# Designing a minibinder for nitrogen regulatory protein P-II

P-II is a signalling protein that helps regulate nitrogen metabolism. The site considered here consists mainly of strands, including a stretch where hydrophobic and acidic residues lead into an arginine-rich loop.

Target sequence: MKLVTAVLPPHRVPDVMRALQSFGVRGVTVTEVQGYTPKRVRVEIYRGAEYRVDLSPRLRLDVLTLDFDAADLVRVIRAAGARGTGGGVVWVTPVEEVVRIRTRERGPDAV

Starting binder, 71 residues: MLLEINAEDLSIEEIIEIAEKIAKKFGVKDPIVIVYTDEDGHRKMQMNLGGKNPAENSGIYTVEDPRELLQ

Co-folded model of the target and the binder:
Amino acid sequence: MKLVTAVLPPHRVPDVMRALQSFGVRGVTVTEVQGYTPKRVRVEIYRGAEYRVDLSPRLRLDVLTLDFDAADLVRVIRAAGARGTGGGVVWVTPVEEVVRIRTRERGPDAV
Amino acid sequence: MLLEINAEDLSIEEIIEIAEKIAKKFGVKDPIVIVYTDEDGHRKMQMNLGGKNPAENSGIYTVEDPRELLQ
Repeated sequence: MKLVTAVLPPHRVPDVMRALQSFGVRGVTVTEVQGYTPKRVRVEIYRGAEYRVDLSPRLRLDVLTLDFDAADLVRVIRAAGARGTGGGVVWVTPVEEVVRIRTRERGPDAV
Repeated sequence: MLLEINAEDLSIEEIIEIAEKIAKKFGVKDPIVIVYTDEDGHRKMQMNLGGKNPAENSGIYTVEDPRELLQ
């Protein structure tokens, strides 16, 4: 199995979640993180002064998938999350084992 | 909260035991544990402890010794 991880701007996550549901993903873990994007530093105005903001809120999505589906899942996430500039990142981590603790199911049957 | 724990010296059976104790302590009703090797070659176990609201679901928490969570 593979763990597919995406870190995305929050406004793109609804479209990605819909695409994941259409793909047939059984579960998605969502984690709030801070993203550093130096090539897209925002300038914000606070009390008449300009500030450069290097960190922005991002959502991390973690999805367990079968090895054969991982490339397609990456493609689906990139397509749904790619709107204009700034996108996100997607990567794949090989998984040694998955266990559903309540049932002791392992591998694909744990999901 | 996403919990990541060092698993280099643990068997799968030991990982299950640790995850059960953590799930009981934090009230996680249907935990899944993922075992993987990180980019630095360290074997890890990961589990989602969840939360009641977005603030409780924020962050990744890395623990070298799971006994710190079980005290």

All structures and outcomes here are computed, and none is measured in a laboratory. Each variant changes the incumbent, the best binder so far.

## The pairing strand and its surroundings

Problem: Binder loop residue S58 rests against the target's E32. Would dropping S58K mean missing a better binder?

Solution: No, predicted binding is about the same. Lysine also leans on E32 but forms no salt bridge, despite its opposite charge.

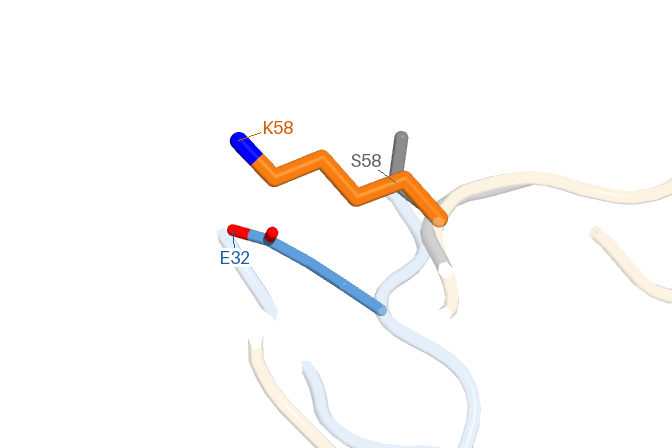
S58K beside target E32, with the old side chain gray, the new one orange and the target blue. In every panel, a dashed line is a polar contact in that particular model; some don't hold up in repeat predictions, and the text doesn't count them.

Problem: V35, in the binder's second strand, packs against target E96 and E97 and pairs with their backbone. How does V35S compare with the incumbent?

Solution: It is predicted to bind far more weakly. Serine keeps the pairing and adds a hydrogen bond to E97's backbone, but loses the packing. Valine's branched, strand-favoring side chain probably supplies a fit that a hydroxyl cannot replace.

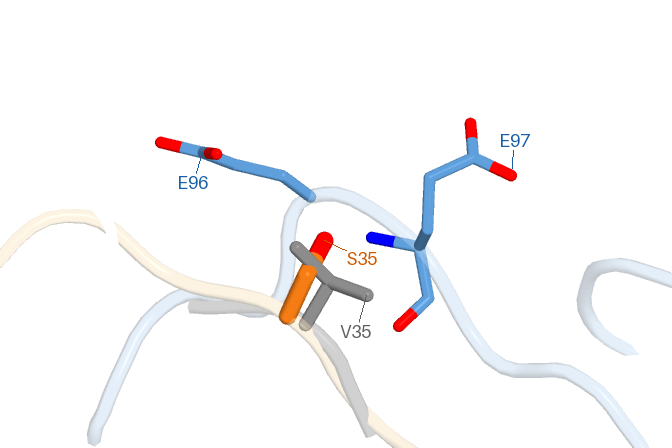
V35S with target E96 and E97.

Problem: Neither A23, in the binder's first helix, nor Y61, in its fourth strand, steadily touches the target. Does A23M/Y61L strengthen or weaken the complex?

Solution: It strengthens the modelled complex and becomes the incumbent. Methionine reaches target I101, while leucine makes no steady contact. Extra hydrophobic packing is a plausible reason, but neither change is tested alone.

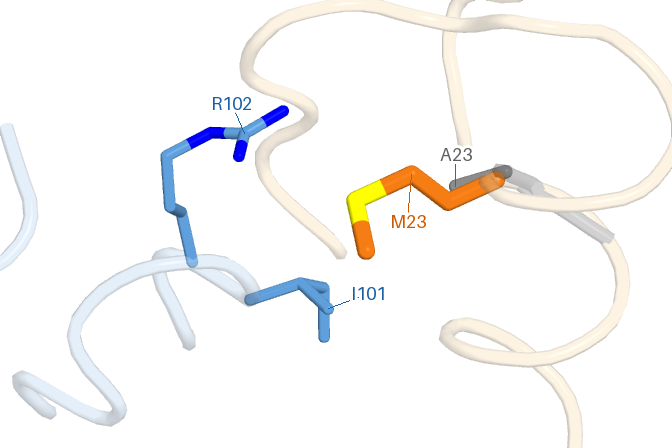
A23M with target I101 and R102.

Problem: I32, in the binder's second strand, lies against target R100. Does I32M improve recognition?

Solution: No, predicted recognition is unaffected. Methionine keeps R100 and also reaches target L64, so an added contact need not bring a gain.

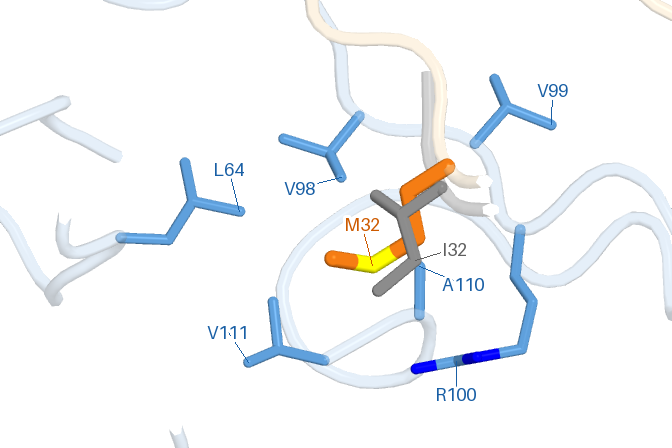
I32M near target L64, V98, V99 and R100.

Problem: Binder loop residue K29 makes a backbone hydrogen bond to target R102. Would discarding K29E cost us a better binder?

Solution: No, computed binding hardly moves. Glutamate only grazes R102, so the charge reversal yields no salt bridge.

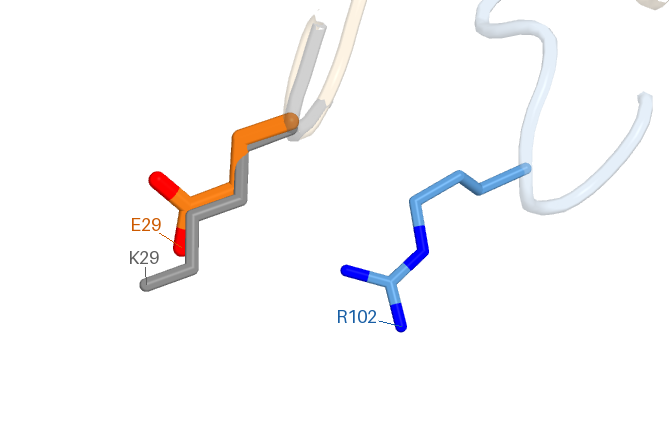
K29E beside target R102.

Problem: In the binder's loops, P31 packs against target I101 and pairs with its backbone, while S58 now only brushes target E32. How does P31S/S58K compare?

Solution: It is expected to bind like the incumbent. S31 keeps the backbone bond without the packing, and K58 leans on E32. Binder I16 gains contact with I101, perhaps compensating.

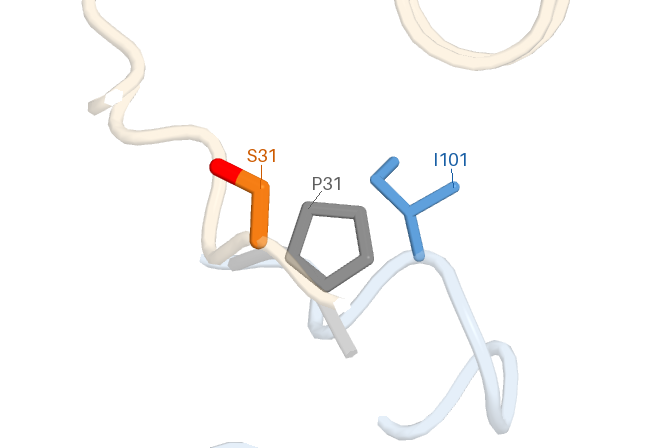
P31S beside target I101.

Problem: Binder loop residue D30 forms a salt bridge with target R100, and Q46, in the third strand, skims target L3 and R60. Does D30N/Q46L strengthen or weaken the complex?

Solution: Neither, by prediction. N30 trades the salt bridge for a backbone hydrogen bond and lies against R100 and R102, while L46 only skims L3. The charge at position 30 appears dispensable.

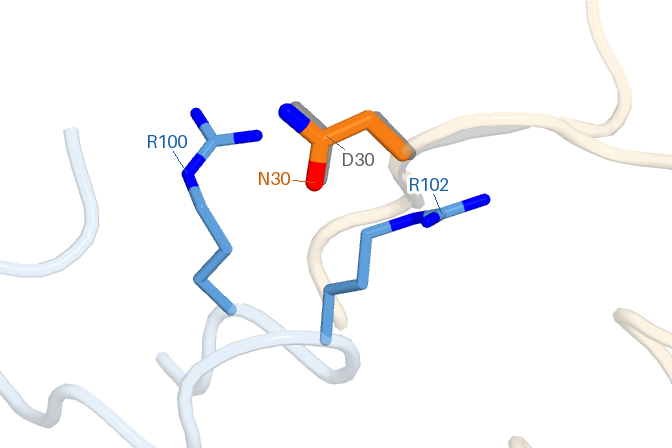
D30N with target R100 and R102.

## The helix face and the sheet beside it

Problem: E20, on the binder's first helix, touches target I101 and forms a salt bridge with R104. Does E20D improve recognition?

Solution: No, modelled recognition is unchanged. The shorter acid still makes both contacts.

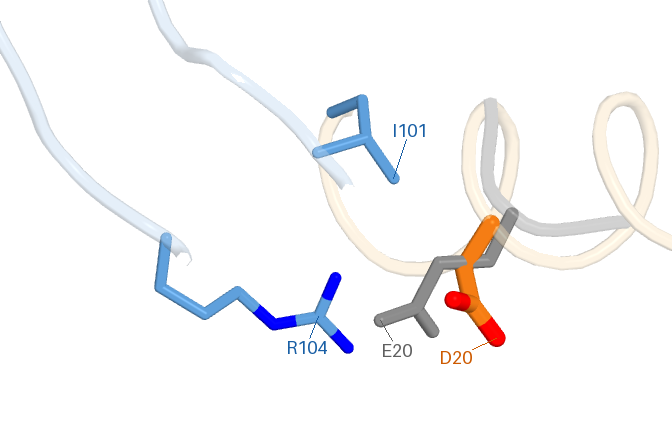
E20D with target I101 and R104.

Problem: Binder helix residue I16 sits against target V99 and R104, and loop residue V28 grazes R102. Would omitting I16V/V28T overlook a better binder?

Solution: No, predicted binding is similar. V16 keeps both partners and T28 remains marginal, suggesting that a smaller hydrophobic residue suffices at position 16.

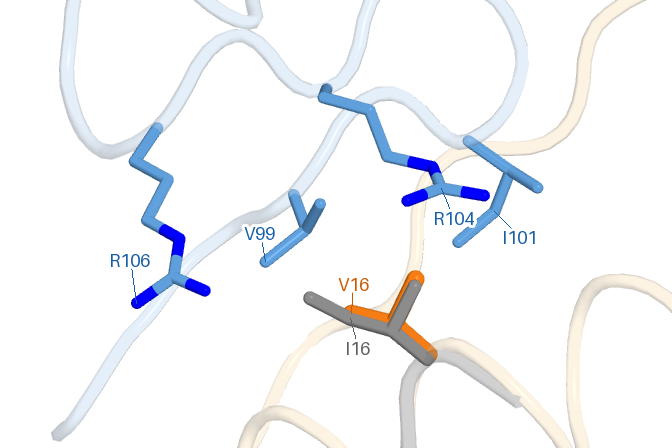
I16V near target V99, I101, R104 and R106.

Problem: Binder E20 and M23 both touch target I101, and E20 also bridges to R104. How does E20Q/M23Q compare?

Solution: Its computed binding matches the incumbent's. Both glutamines make only faint contact, while binder D30 regains a salt bridge to target R102 and binder N57 bonds to target V30's backbone. These may offset the losses, but the result cautions against crediting M23 for the earlier gain.

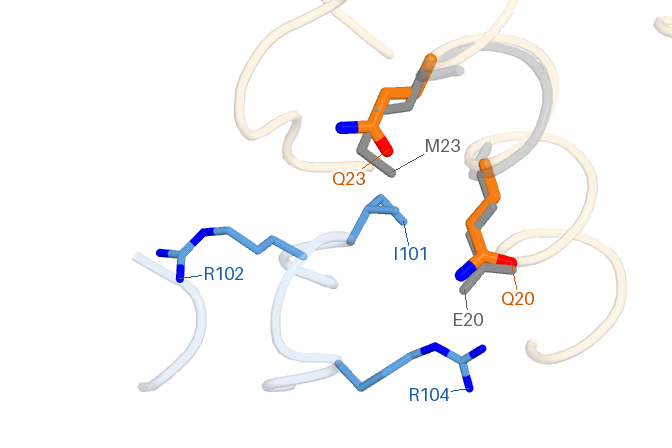
E20Q/M23Q with target I101, R102 and R104.

Problem: In the binder's second strand, V33 pairs with target V99's backbone and touches I101, while Y36 rests on T93. Does V33I/Y36K strengthen or weaken the complex?

Solution: Neither, in the model. I33 adds packing against V99, and K36 keeps T93 but brings a positive charge near target R60. The effects may cancel, or both may be small.

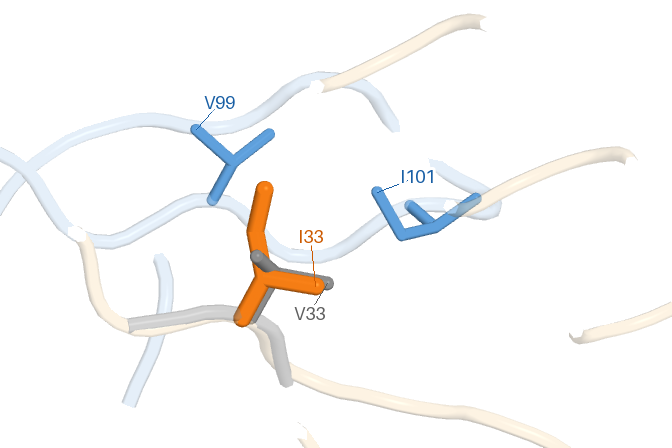
V33I with target V99 and I101.

## Loops and flanking contacts

Problem: Binder P31 sits against target I101, and loop residue N57 brushes target V30, T31 and E32. Does P31S/N57I improve recognition?

Solution: No, predicted recognition worsens. S31 again sheds its packing. I57 presses against T31 and E32, but binder G59 loses its backbone bond to E32 and binder I60 leaves target R60. Since P31S was tolerated alongside S58K, suspicion falls on isoleucine disturbing this loop, though it is not tested alone.

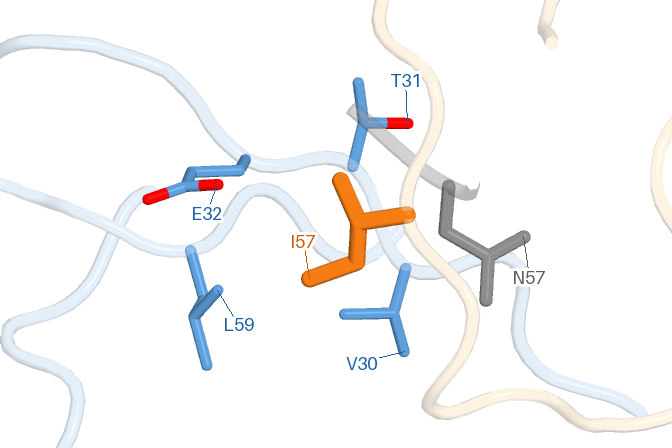
N57I near target V30, T31, E32 and L59.

Problem: Binder helix residue I12 packs against target E97, while loop residue P54 has no steady contact. Would dropping I12A/P54A forfeit a better binder?

Solution: No, predicted binding declines. A12 no longer reaches E97, A54 only grazes target E32, and binder E20 slips off I101. Lost packing or a looser loop without proline could be responsible.

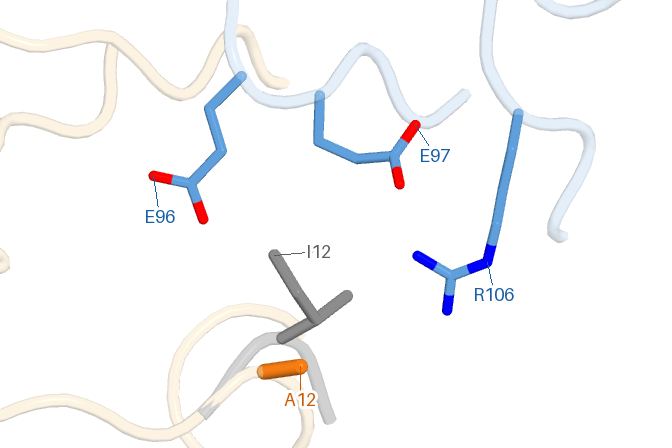
I12A near target E96, E97 and R106.

Problem: Binder helix residue A19 touches target I101, and K29 makes its backbone bond to R102. How does A19S/K29R compare?

Solution: It is expected to bind equally well. Serine is apparently small enough to stay against I101. R29 only brushes R102, so that backbone bond again looks expendable.

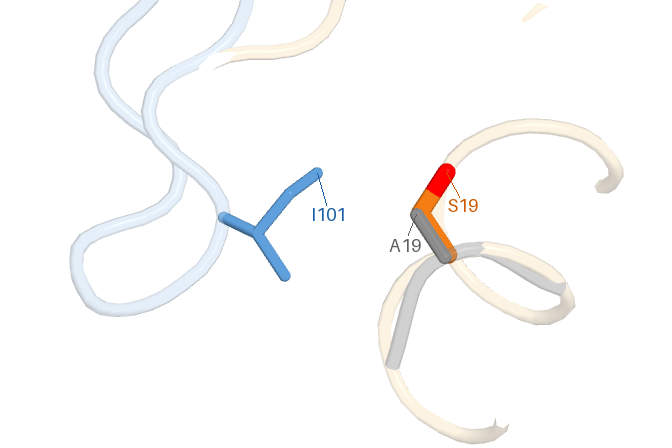
A19S beside target I101.

Problem: N48, in the binder's third strand, rests on target T29, and loop residue G59 pairs with target E32's backbone. Does N48K/G59S strengthen or weaken the complex?

Solution: It weakens the predicted complex. Both contacts fade to light touches. Glycine may allow a backbone shape that serine disfavors, but the lysine could equally be responsible.

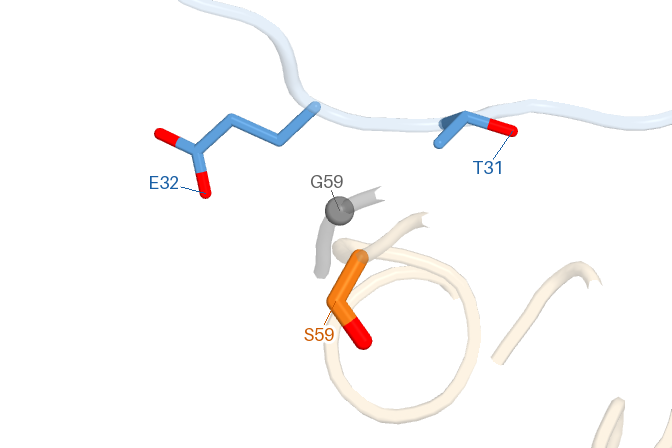
G59S with target T31 and E32.

Problem: E4, in the binder's first strand, makes no steady target contact. Does E4I improve recognition?

Solution: Yes, predicted recognition improves, and this variant becomes the incumbent. Isoleucine only grazes target R60, but binder L2 now packs against it. The benefit may be indirect, with a strand-favoring residue settling this part of the sheet.

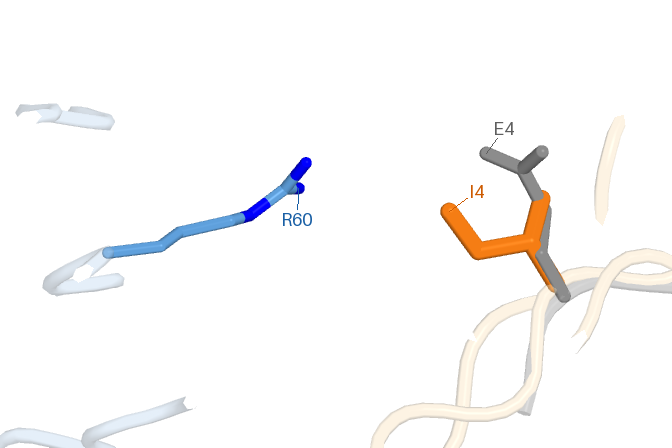
E4I near target R60.

Problem: In this new incumbent, binder E20 still touches target I101 and bridges to R104. Would skipping E20D mean missing a better binder?

Solution: No, computed binding is again about the same. Aspartate preserves both contacts, as before.

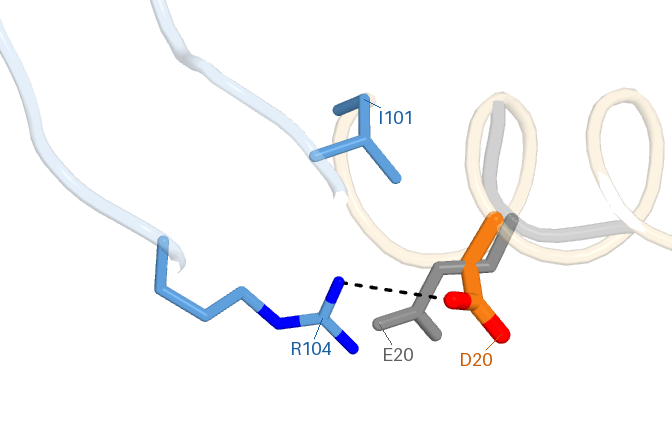
E20D with target I101 and R104.

## The whole interface

The best design carries E4I/A23M/Y61L. It is predicted to bind far better than the start, with a confidently modelled interface.

Final sequence: MLLIINAEDLSIEEIIEIAEKIMKKFGVKDPIVIVYTDEDGHRKMQMNLGGKNPAENSGILTVEDPRELLQ

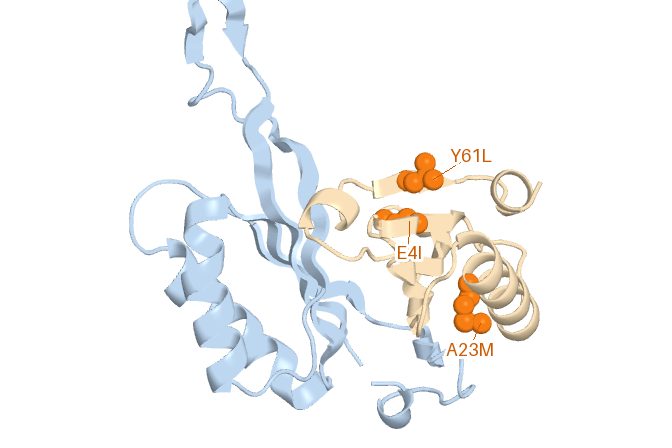
The final complex, with the target pale blue, the binder pale orange and side chains that differ from the start as orange spheres.

The predictions favor a binder whose P31, V33 and V35 pair their backbone with target I101, V99 and E96–E97. Position 35 is the clearest requirement: valine's packing is favored over serine's hydrogen bond, even beside acidic target residues.

On the binder's helix, they favor keeping a large hydrophobic residue at 12 against target E97, a hydrophobic one at 16 against V99, and a small one at 19 against I101. Methionine at 23 is favored together with leucine at 61, and isoleucine is preferred to glutamate at 4.

Near the target's T29–E32 strand, the safer choice is to retain binder N48, P54, N57 and G59. Each was changed only as half of an unfavorable pair, and two of those pairs lost G59's backbone bond to E32. Charge changes at binder positions 20, 29, 30 and 58 bring no predicted gain in the variants tried. Above all, the predictions favor avoiding changes that strip packing from the paired strand at position 35 or pull the binder's loop away from target E32.